# Nanobody substitutions against a 23S rRNA methyltransferase

The target is a 23S rRNA methyltransferase from Bdellovibrionales.

Target sequence: MIEISSKTNDHFRRWSDLSSARGIKKHSEFILMGEKLIEEFLENPNFRIKGEIVHEDLKSVTMTAPKLKGQRIPVFKLPKALFNEIDVVGTHYNLLVLEPKEIAPLTTAKAEGLEVISPLGDPSNLGALARSSLAFGASKMILTEESCSPYHPKAIKASAGALLKLPLFKIGKFADFVSNNDQIYALDMKGESVANFKWPKNVRIALGEEGPGFSGIKNLQRLSVATQSVESLNATVAGSIALYSYSCQHR

Starting nanobody: EVQLVESGGGLVKPGGSLRLSCAASGFTSRPLLMAWFRQAPGKEREFVSAIFLDGFTMYADSVKGRFTISRDNAKNSLYLQMNSLRAEDTAVYYCAALTFTPSGRFQLYWGQGTLVTVSS

Backbone model:
């Protein structure tokens, strides 16, 4: 067990940087937070473990994990004050430092099944969309320059781990991708009602942030989850309804 | 003719539990989604939880792990088990139902709400 007691320690500095896409890429590390997510991960580890972080009241979970027998995983002990700075989700449970997988560029011209484009900067929204995408049978999630890191601790938590399971690919800016590709559907406040829409089996749908959404972007086929009522659904619920509609048609 | 009637609200101490119910009637087909929303004084109505006809559930981050949504599709009844209640959970809780009509439209229905107060 390695004790760390100073904010100037190189490990602490590195871990403090892992709440940004730049920091995660720079250090090739991310932090898995949450008791249930870590328990599930330890039963089927699918990422390389670089370390475990505990405070004085926690015992290592990697030292006794059956699937990790024979592995030497560094265990780092922090004072609670320093630990709480790293624990940005606020789980108060062991933290696992993992190595991210490289996210391959999207190279296919046409969709293969349900492909979800997620130009979402908010980690909670990206996570929620990833969870719904996995549940309703998306074949992959496509990240854009606008997207937050899929390895952001809050995104992983909000996804209930779906971001660690769903195939991930990347493109550049969403508007540039749309300009060079046909038949991209987008969920928007204005568009053809999802209720009347016959989903192609192979389809790309973009699910964006609330507010201006995809305004000003040409070459989009816009869909909406419009109701007769004035009350609006938040973007995450609306996105989930659209994906559910696809799954009902292609079960 | 569609009605959503909430019940089970009340006063509870922090750390306590409540179970909300919503009885749905007048629908010609089962709603594809039922949900709970809440509105605290002076704030906008916010999403709490949803459950789809096939059982897929969604939760707002602020309630995840503490609240459990369920539905009885045969009775068109919706439930919200609220545990480990906090002062910030104080709000009027609304039942909502979303239907897919034969004419290809979504229709969103609301109940009148039930008040939940979390206070010492």
């Amino acid at each position: 067990m390695i004790e760390i007691s100073s904010k100037t320690n190189d490990h602490f500095r590195r871990w403090s940087d892992l709440s940004s896409a730049r920091g995660i890429k720079k250090h090739s590390e991310f932090i898995l937070m949450g008791e249930k997510l870590i328990e599930e991960f330890l039963e089927n580890p699918n990422f390389r473990i670089k370390g475990e972080i505990v405070h004085e009241d926690l015992k290592s979970v990697t030292m006794t994990a059956p699937k990790l027998k024979g592995q030497r995983i560094p265990v780092f002990k922090l004072p609670k004050a320093l630990f709480n700075e790293i624990d940005v989700v606020g789980t108060h449970y062991n933290l696992l430092v993992l190595e991210p997988k490289e996210i391959a560029p999207l190279t296919t011209a046409k969709a293969e099944g349900l492909e979800v484009i997620s130009p979402l900067g908010d980690p909670s929204n990206l996570g929620a969309l990833a969870r719904s995408s996995l549940a309703f049978g998306a074949s992959k999630m496509i990240l854009t320059e606008e997207s937050c890191s899929p390895y952001h601790p809050k995104a992983i938590k909000a996804s209930a781990g779906a971001l660690l399971k769903l195939p991930l690919f990347k493109i550049g800016k969403f508007a540039d991708f749309v300009s060079n590709n046909d038949q991209i559907y987008a969920l928007d406040m204005k568009g053809e009602s999802v209720a009347n829409f016959k989903w192609p089996k192979n389809v790309r749908i973009a699910l964006g942030e609330e507010g201006p959404g995809f305004s000003g972007i040409k070459n989009l086929q816009r869909l909406s989850v419009a109701t007769q009522s004035v009350e609006s659904l938040n973007a995450t619920v609306a996105g989930s309804i659209a994906l559910y509609s696809y799954s009902c048609q292609h079960r | 003719e569609v009605q959503l009637v909430e019940s089970g609200g009340g006063l509870v101490k922090p750390g306590g539990s409540l179970r909300l119910s919503c009885a749905a009637s007048g629908f010609t087909s089962r709603p594809l989604l039922m949900a709970w929303f809440r509105q605290a004084p002076g704030k906008e109505r916010e999403f709490v939880s949803a459950i789809f006809l096939d059982g897929f559930t969604m939760y707002a981050d602020s309630v995840k792990g503490r609240f459990t949504i369920s539905r009885d599709n045969a009775k068109n009844s919706l439930y919200l088990q609220m545990n480990s209640l906090r002062a910030e959970d104080t709000a009027v809780y609304y039942c909502a139902a979303l239907t897919f009509t034969p004419s290809g439209r979504f229709q969103l229905y609301w109940g009148q709400g039930t008040l939940v107060t979390v206070s010492s």

All structures and binding effects here are computed rather than measured, and may be mistaken.

## CDR2 near Tyr244 and Arg131

Where Asp54 is changed to Asn in the nanobody's CDR2 (numbering runs sequentially along each chain), predicted affinity climbs. Both side chains only graze the target's Phe136 and Tyr244, so the contacts do not explain the gain. Possibly a neutral amide sits more easily than a negative charge beside these aromatic rings. This candidate becomes the running best.

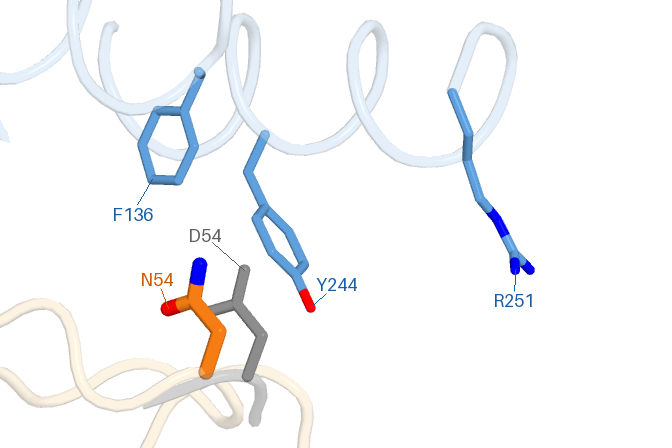
Asp54 to Asn, with the old side chain in gray, the new one in orange and the target's Phe136, Tyr244 and Arg251 in blue. In every panel, a dashed line is a polar contact in that particular model; some don't hold up in repeat predictions, and the text doesn't count them.

When Thr57 to Glu is introduced into CDR2 of the running best, modelled binding is essentially unchanged. Either residue hydrogen bonds to the target's Arg131 through its backbone, which may be why the swap matters little. Thr57 stays.

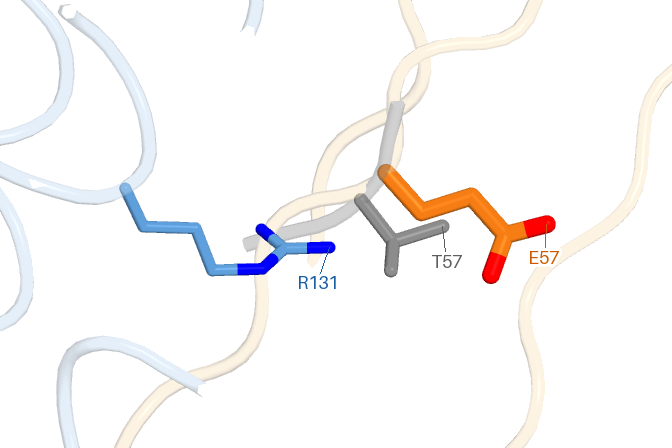
Thr57 to Glu, beside the target's Arg131.

## CDR3 near Gln228 and Val194

The expected effect of Gln107 to His, in CDR3, is that binding gets neither stronger nor weaker. In the running best, the glutamine only brushes Gln228 in a target loop, while histidine rests against it and forms a hydrogen bond. The binder's Asn54 also settles against target Tyr244, and its Gly104 backbone bonds to target Ser193. These extra contacts bring no clear benefit, and Gln107 is kept.

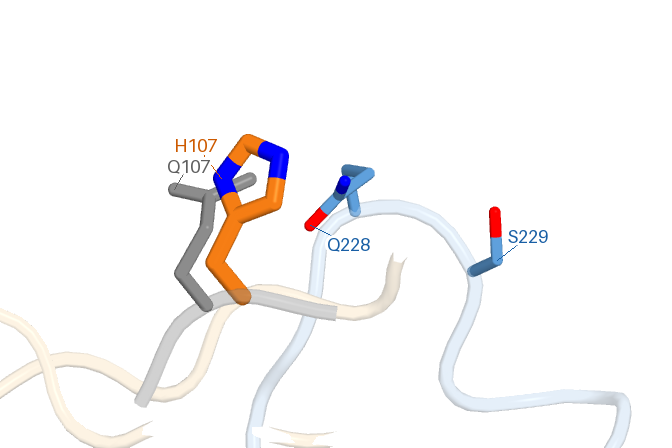
Gln107 to His, with the target's Gln228 and Ser229.

Where Phe106 in CDR3 is changed to Tyr, the binder's computed affinity rises. Both rings lie against the target's Val194, Ala195, Val225 and Ile241, a nonpolar patch suited to an aromatic side chain. Elsewhere, the binder's Asn54 gains contact with target Tyr244, and its Gly104 backbone bonds to target Asn196. The hydroxyl may subtly alter how the loop sits, though the ring's own contacts give no explanation. Tyr106 joins Asn54 in the running best.

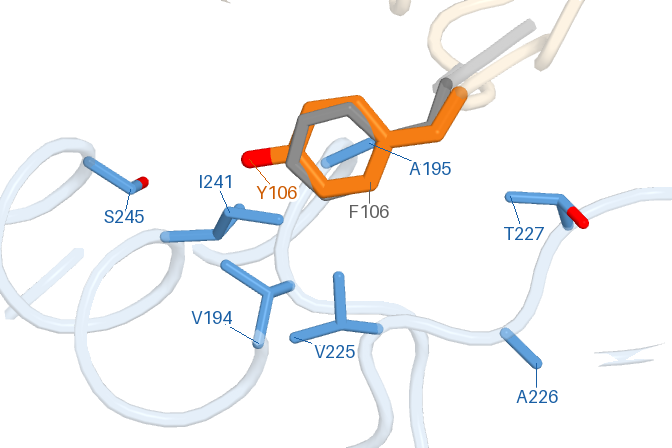
Phe106 to Tyr, among target residues including Val194, Ala195, Val225 and Ile241.

## Around Val237 and the Gln228 loop

When Met58 to Leu is introduced into CDR2, predicted binding stays about the same. Methionine stretches across Thr236, Val237 and Ser240 on a target helix, whereas the shorter, branched leucine reaches only Val237. The longer reach seems dispensable, but leucine offers no advantage, so Met58 remains.

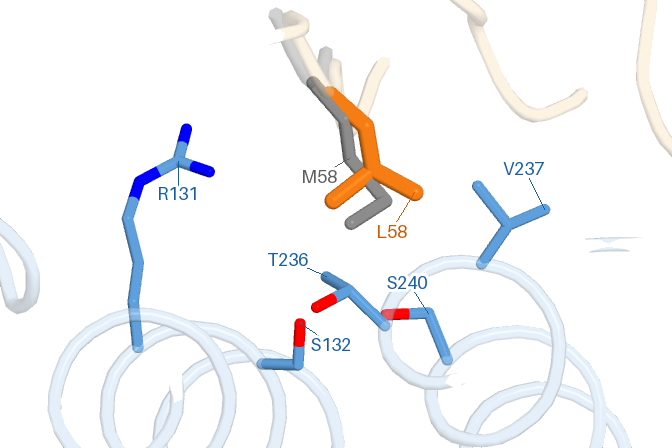
Met58 to Leu, near target residues including Thr236, Val237 and Ser240.

Ser103 to Asn, in CDR3, is expected to make binding neither stronger nor weaker. Serine skims the target's Asn196, and asparagine skims Gln228 as well, suggesting a peripheral position where either small polar residue fits. The binder's Tyr106 picks up contact with target Thr227 and a backbone-to-backbone hydrogen bond with Gln228, while its Trp110 meets target Glu231. With no net gain, the substitution is set aside.

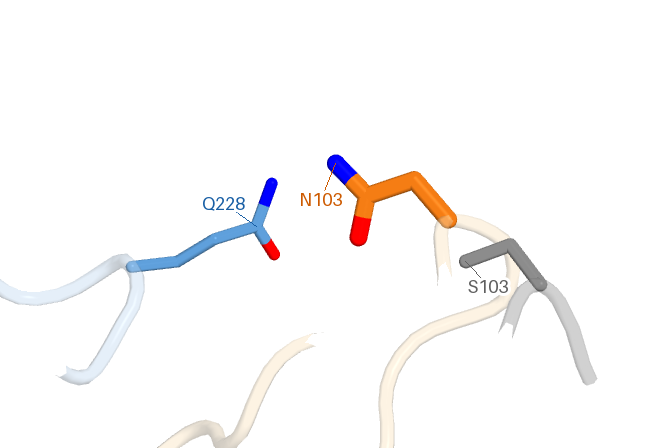
Ser103 to Asn, with the target's Gln228.

Where Gln107 in CDR3 is changed to Tyr, predicted affinity slips. The ring presses against the target's Gln228, which glutamine hardly reaches. Histidine is tolerated here, so a ring alone is probably not the problem. Tyrosine is larger and lacks histidine's hydrogen bond to Gln228, which may make it a poorer partner for this polar loop. Gln107 stays.

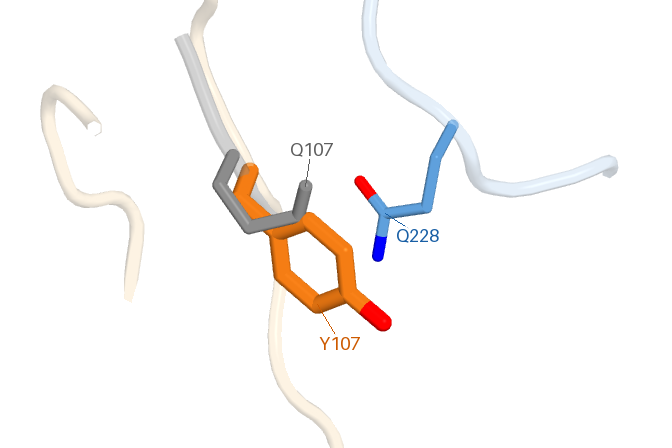
Gln107 to Tyr, beside the target's Gln228.

When Arg105 to Gln is introduced into CDR3 of the running best, computed binding is left much as it was. Arginine makes only glancing contact with the target's Ala195, while glutamine hydrogen bonds to target Gln228. Such a bond may merely replace one to water, and the positive charge does not appear essential. This candidate is not carried forward.

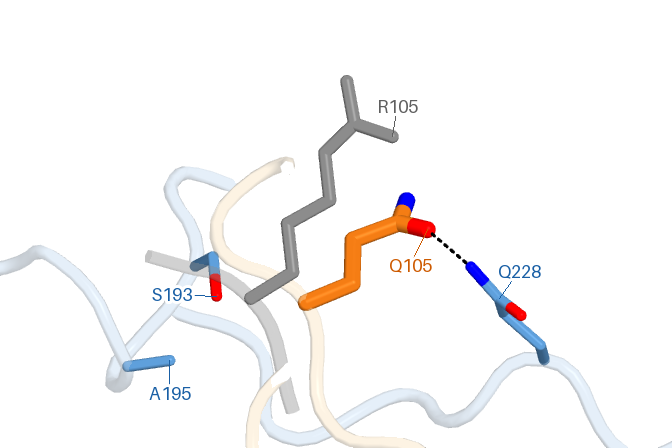
Arg105 to Gln, with the target's Ser193, Ala195 and Gln228.

## The helix carrying Ile241 and Tyr244

The predicted effect of Leu53 to Ile, in CDR2, is that binding gets weaker. Isoleucine makes fuller contact with the target's Tyr244 than leucine does, so lost contact is not the explanation. Its branch lies closer to the backbone and might strain the loop. Leu53 is retained.

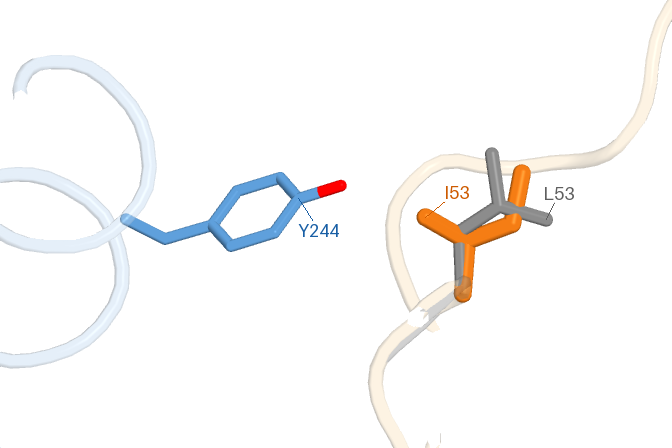
Leu53 to Ile, next to the target's Tyr244.

Where Phe52 in CDR2 is changed to Tyr, modelled affinity falls sharply. Phenylalanine nestles against the target's Ser240, Ile241 and Tyr244. Tyrosine keeps those partners, reaches target Phe136, and hydrogen bonds to Ser240 and to the backbone of Ser240 and Ile241. Meanwhile, the binder's Asn54 loses its packing against Tyr244.

Fitting a hydroxyl against this helix plausibly costs more, in crowding and in shedding water, than the new bonds repay. Phe52 stays.

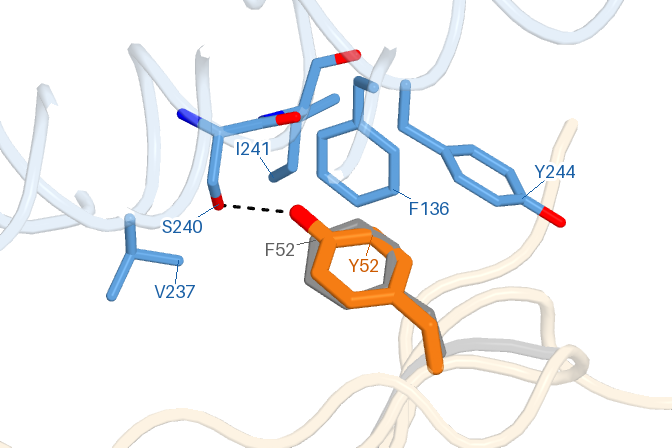
Phe52 to Tyr, with the target's Phe136, Val237, Ser240, Ile241 and Tyr244.

When Tyr106 to Ala is introduced into CDR3, predicted binding is greatly weakened. The ring covers the target's Val194, Ala195, Val225 and Ile241, while alanine's methyl group scarcely reaches Ala195 and Ala226. The backbone bond from the binder's Gly104 to target Asn196 also disappears. Since phenylalanine covers the same patch as tyrosine, the loss probably reflects missing aromatic bulk. Tyr106 is kept.

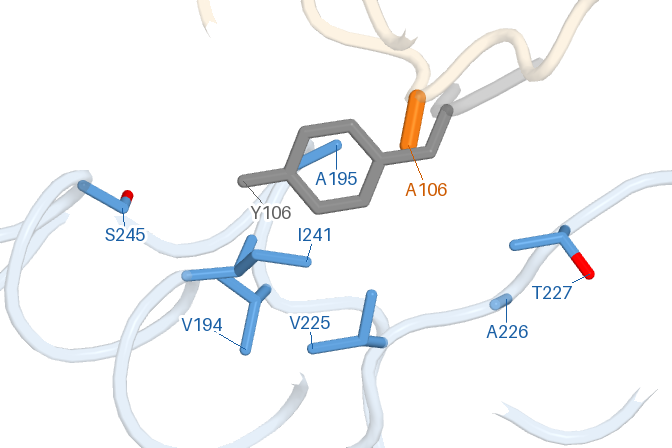
Tyr106 to Ala, among target residues including Val194, Ala195, Val225, Ala226 and Ile241.

The expected effect of Leu32 to Tyr, in CDR1, is that binding gets much weaker. Both residues lean on the target's Tyr244, and the binder's framework residue Phe47 even gains contact with target Asn234. The contacts leave the drop unexplained, although a large, rigid ring may fit poorly in leucine's space. Leu32 remains.

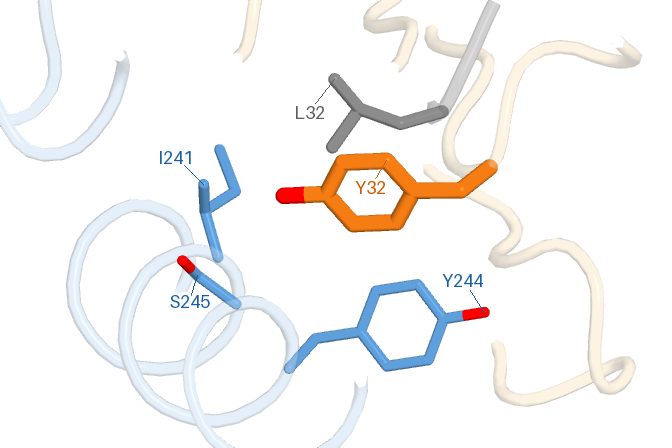
Leu32 to Tyr, with the target's Ile241, Tyr244 and Ser245.

## The patches around Phe136 and Ala195

Where Phe56 in CDR2 is changed to Val, computed affinity drops steeply. Phenylalanine spans Arg131, Ser132, Ala135 and Phe136 on a target helix, and valine retains only Arg131.

The whole nanobody also shifts. Its Phe52 and Asn54 lose their packing against target Tyr244, and its Thr57 loses the backbone bond to Arg131. New contacts, from the binder's Phe47 to target Asn234 and from its Phe100 to target Tyr244 and Ser245, do not compensate. The broad ring appears to help anchor the binder's orientation, and Phe56 stays.

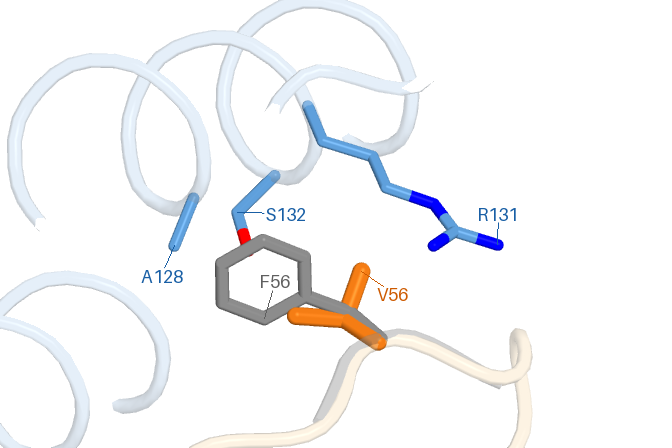
Phe56 to Val, with the old binder laid onto the new pose beside the target's Ala128, Arg131 and Ser132.

When Phe100 to Val is introduced into CDR3 of the running best, predicted binding is improved. Both side chains rest on the target's Ala195, so the contacts alone do not say why. A compact nonpolar residue may be enough for such a small partner, leaving less spare bulk to accommodate. Val100 is carried forward with Asn54 and Tyr106.

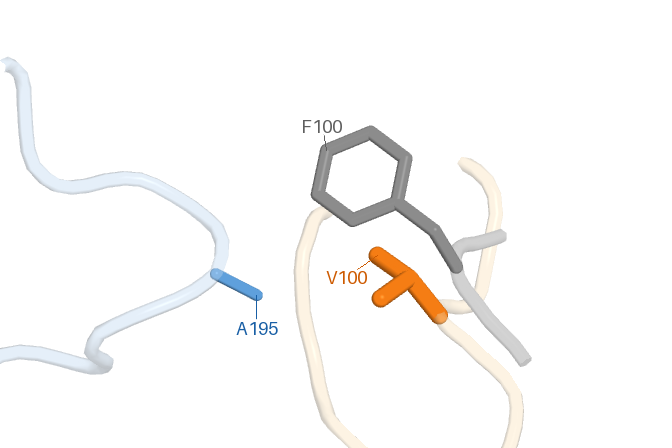
Phe100 to Val, beside the target's Ala195.

The modelled effect of Phe52 to Leu, in CDR2, is that binding gets neither stronger nor weaker. Leucine keeps contact with the target's Tyr244 and trades Ser240 and Ile241 for Phe136, while the binder's Met58 no longer rests on target Thr236. Taken with the tyrosine candidate, this suggests that position 52 needs a nonpolar side chain that fits, whether aromatic or not. Phe52 is retained.

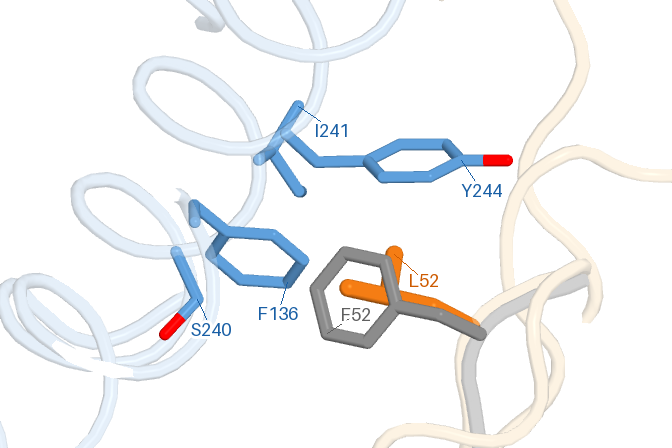
Phe52 to Leu, with the target's Phe136, Ser240, Ile241 and Tyr244.

## The whole interface

The best candidate overall combines Asp54 to Asn, Phe100 to Val and Phe106 to Tyr. It ranks far above the starting nanobody in predicted binding, and its interface is modelled with confidence.

Final sequence: EVQLVESGGGLVKPGGSLRLSCAASGFTSRPLLMAWFRQAPGKEREFVSAIFLNGFTMYADSVKGRFTISRDNAKNSLYLQMNSLRAEDTAVYYCAALTVTPSGRYQLYWGQGTLVTVSS

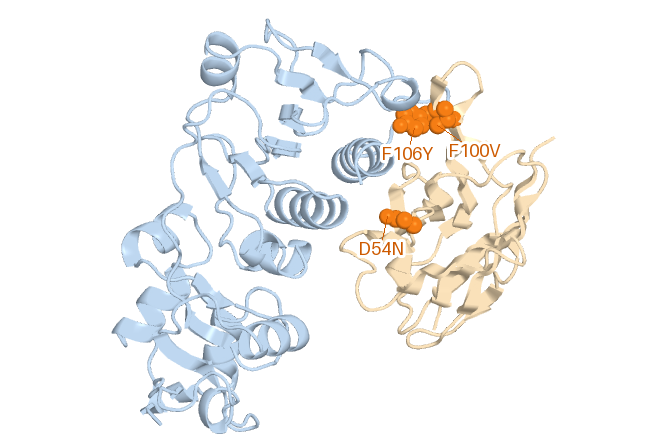
The final complex, with the target in pale blue, the binder in pale orange and the side chains that differ from the start as orange spheres.

The predictions favor a binder that covers the target's largely nonpolar patches with side chains of the appropriate size. Aromatic bulk appears to carry the interface at binder position 56, against the helix from Arg131 to Phe136, and at position 106, against Val194, Ala195, Val225 and Ile241, where tyrosine is preferred. Around the target's Tyr244, the models favor phenylalanine or leucine at binder position 52, leucine at 32 and 53, and neutral asparagine at 54. Compact valine suits position 100, opposite target Ala195. Binder positions 57, 58, 103 and 105 each tolerate the one alternative tried.

The predictions argue most strongly against small side chains at 56 or 106 and tyrosine at 32 or 52, and also against isoleucine at 53 and tyrosine at 107. Extra hydrogen bonds alone are a poor guide on this surface, where predicted binding seems to depend more on how well each side chain's shape and polarity match its surroundings.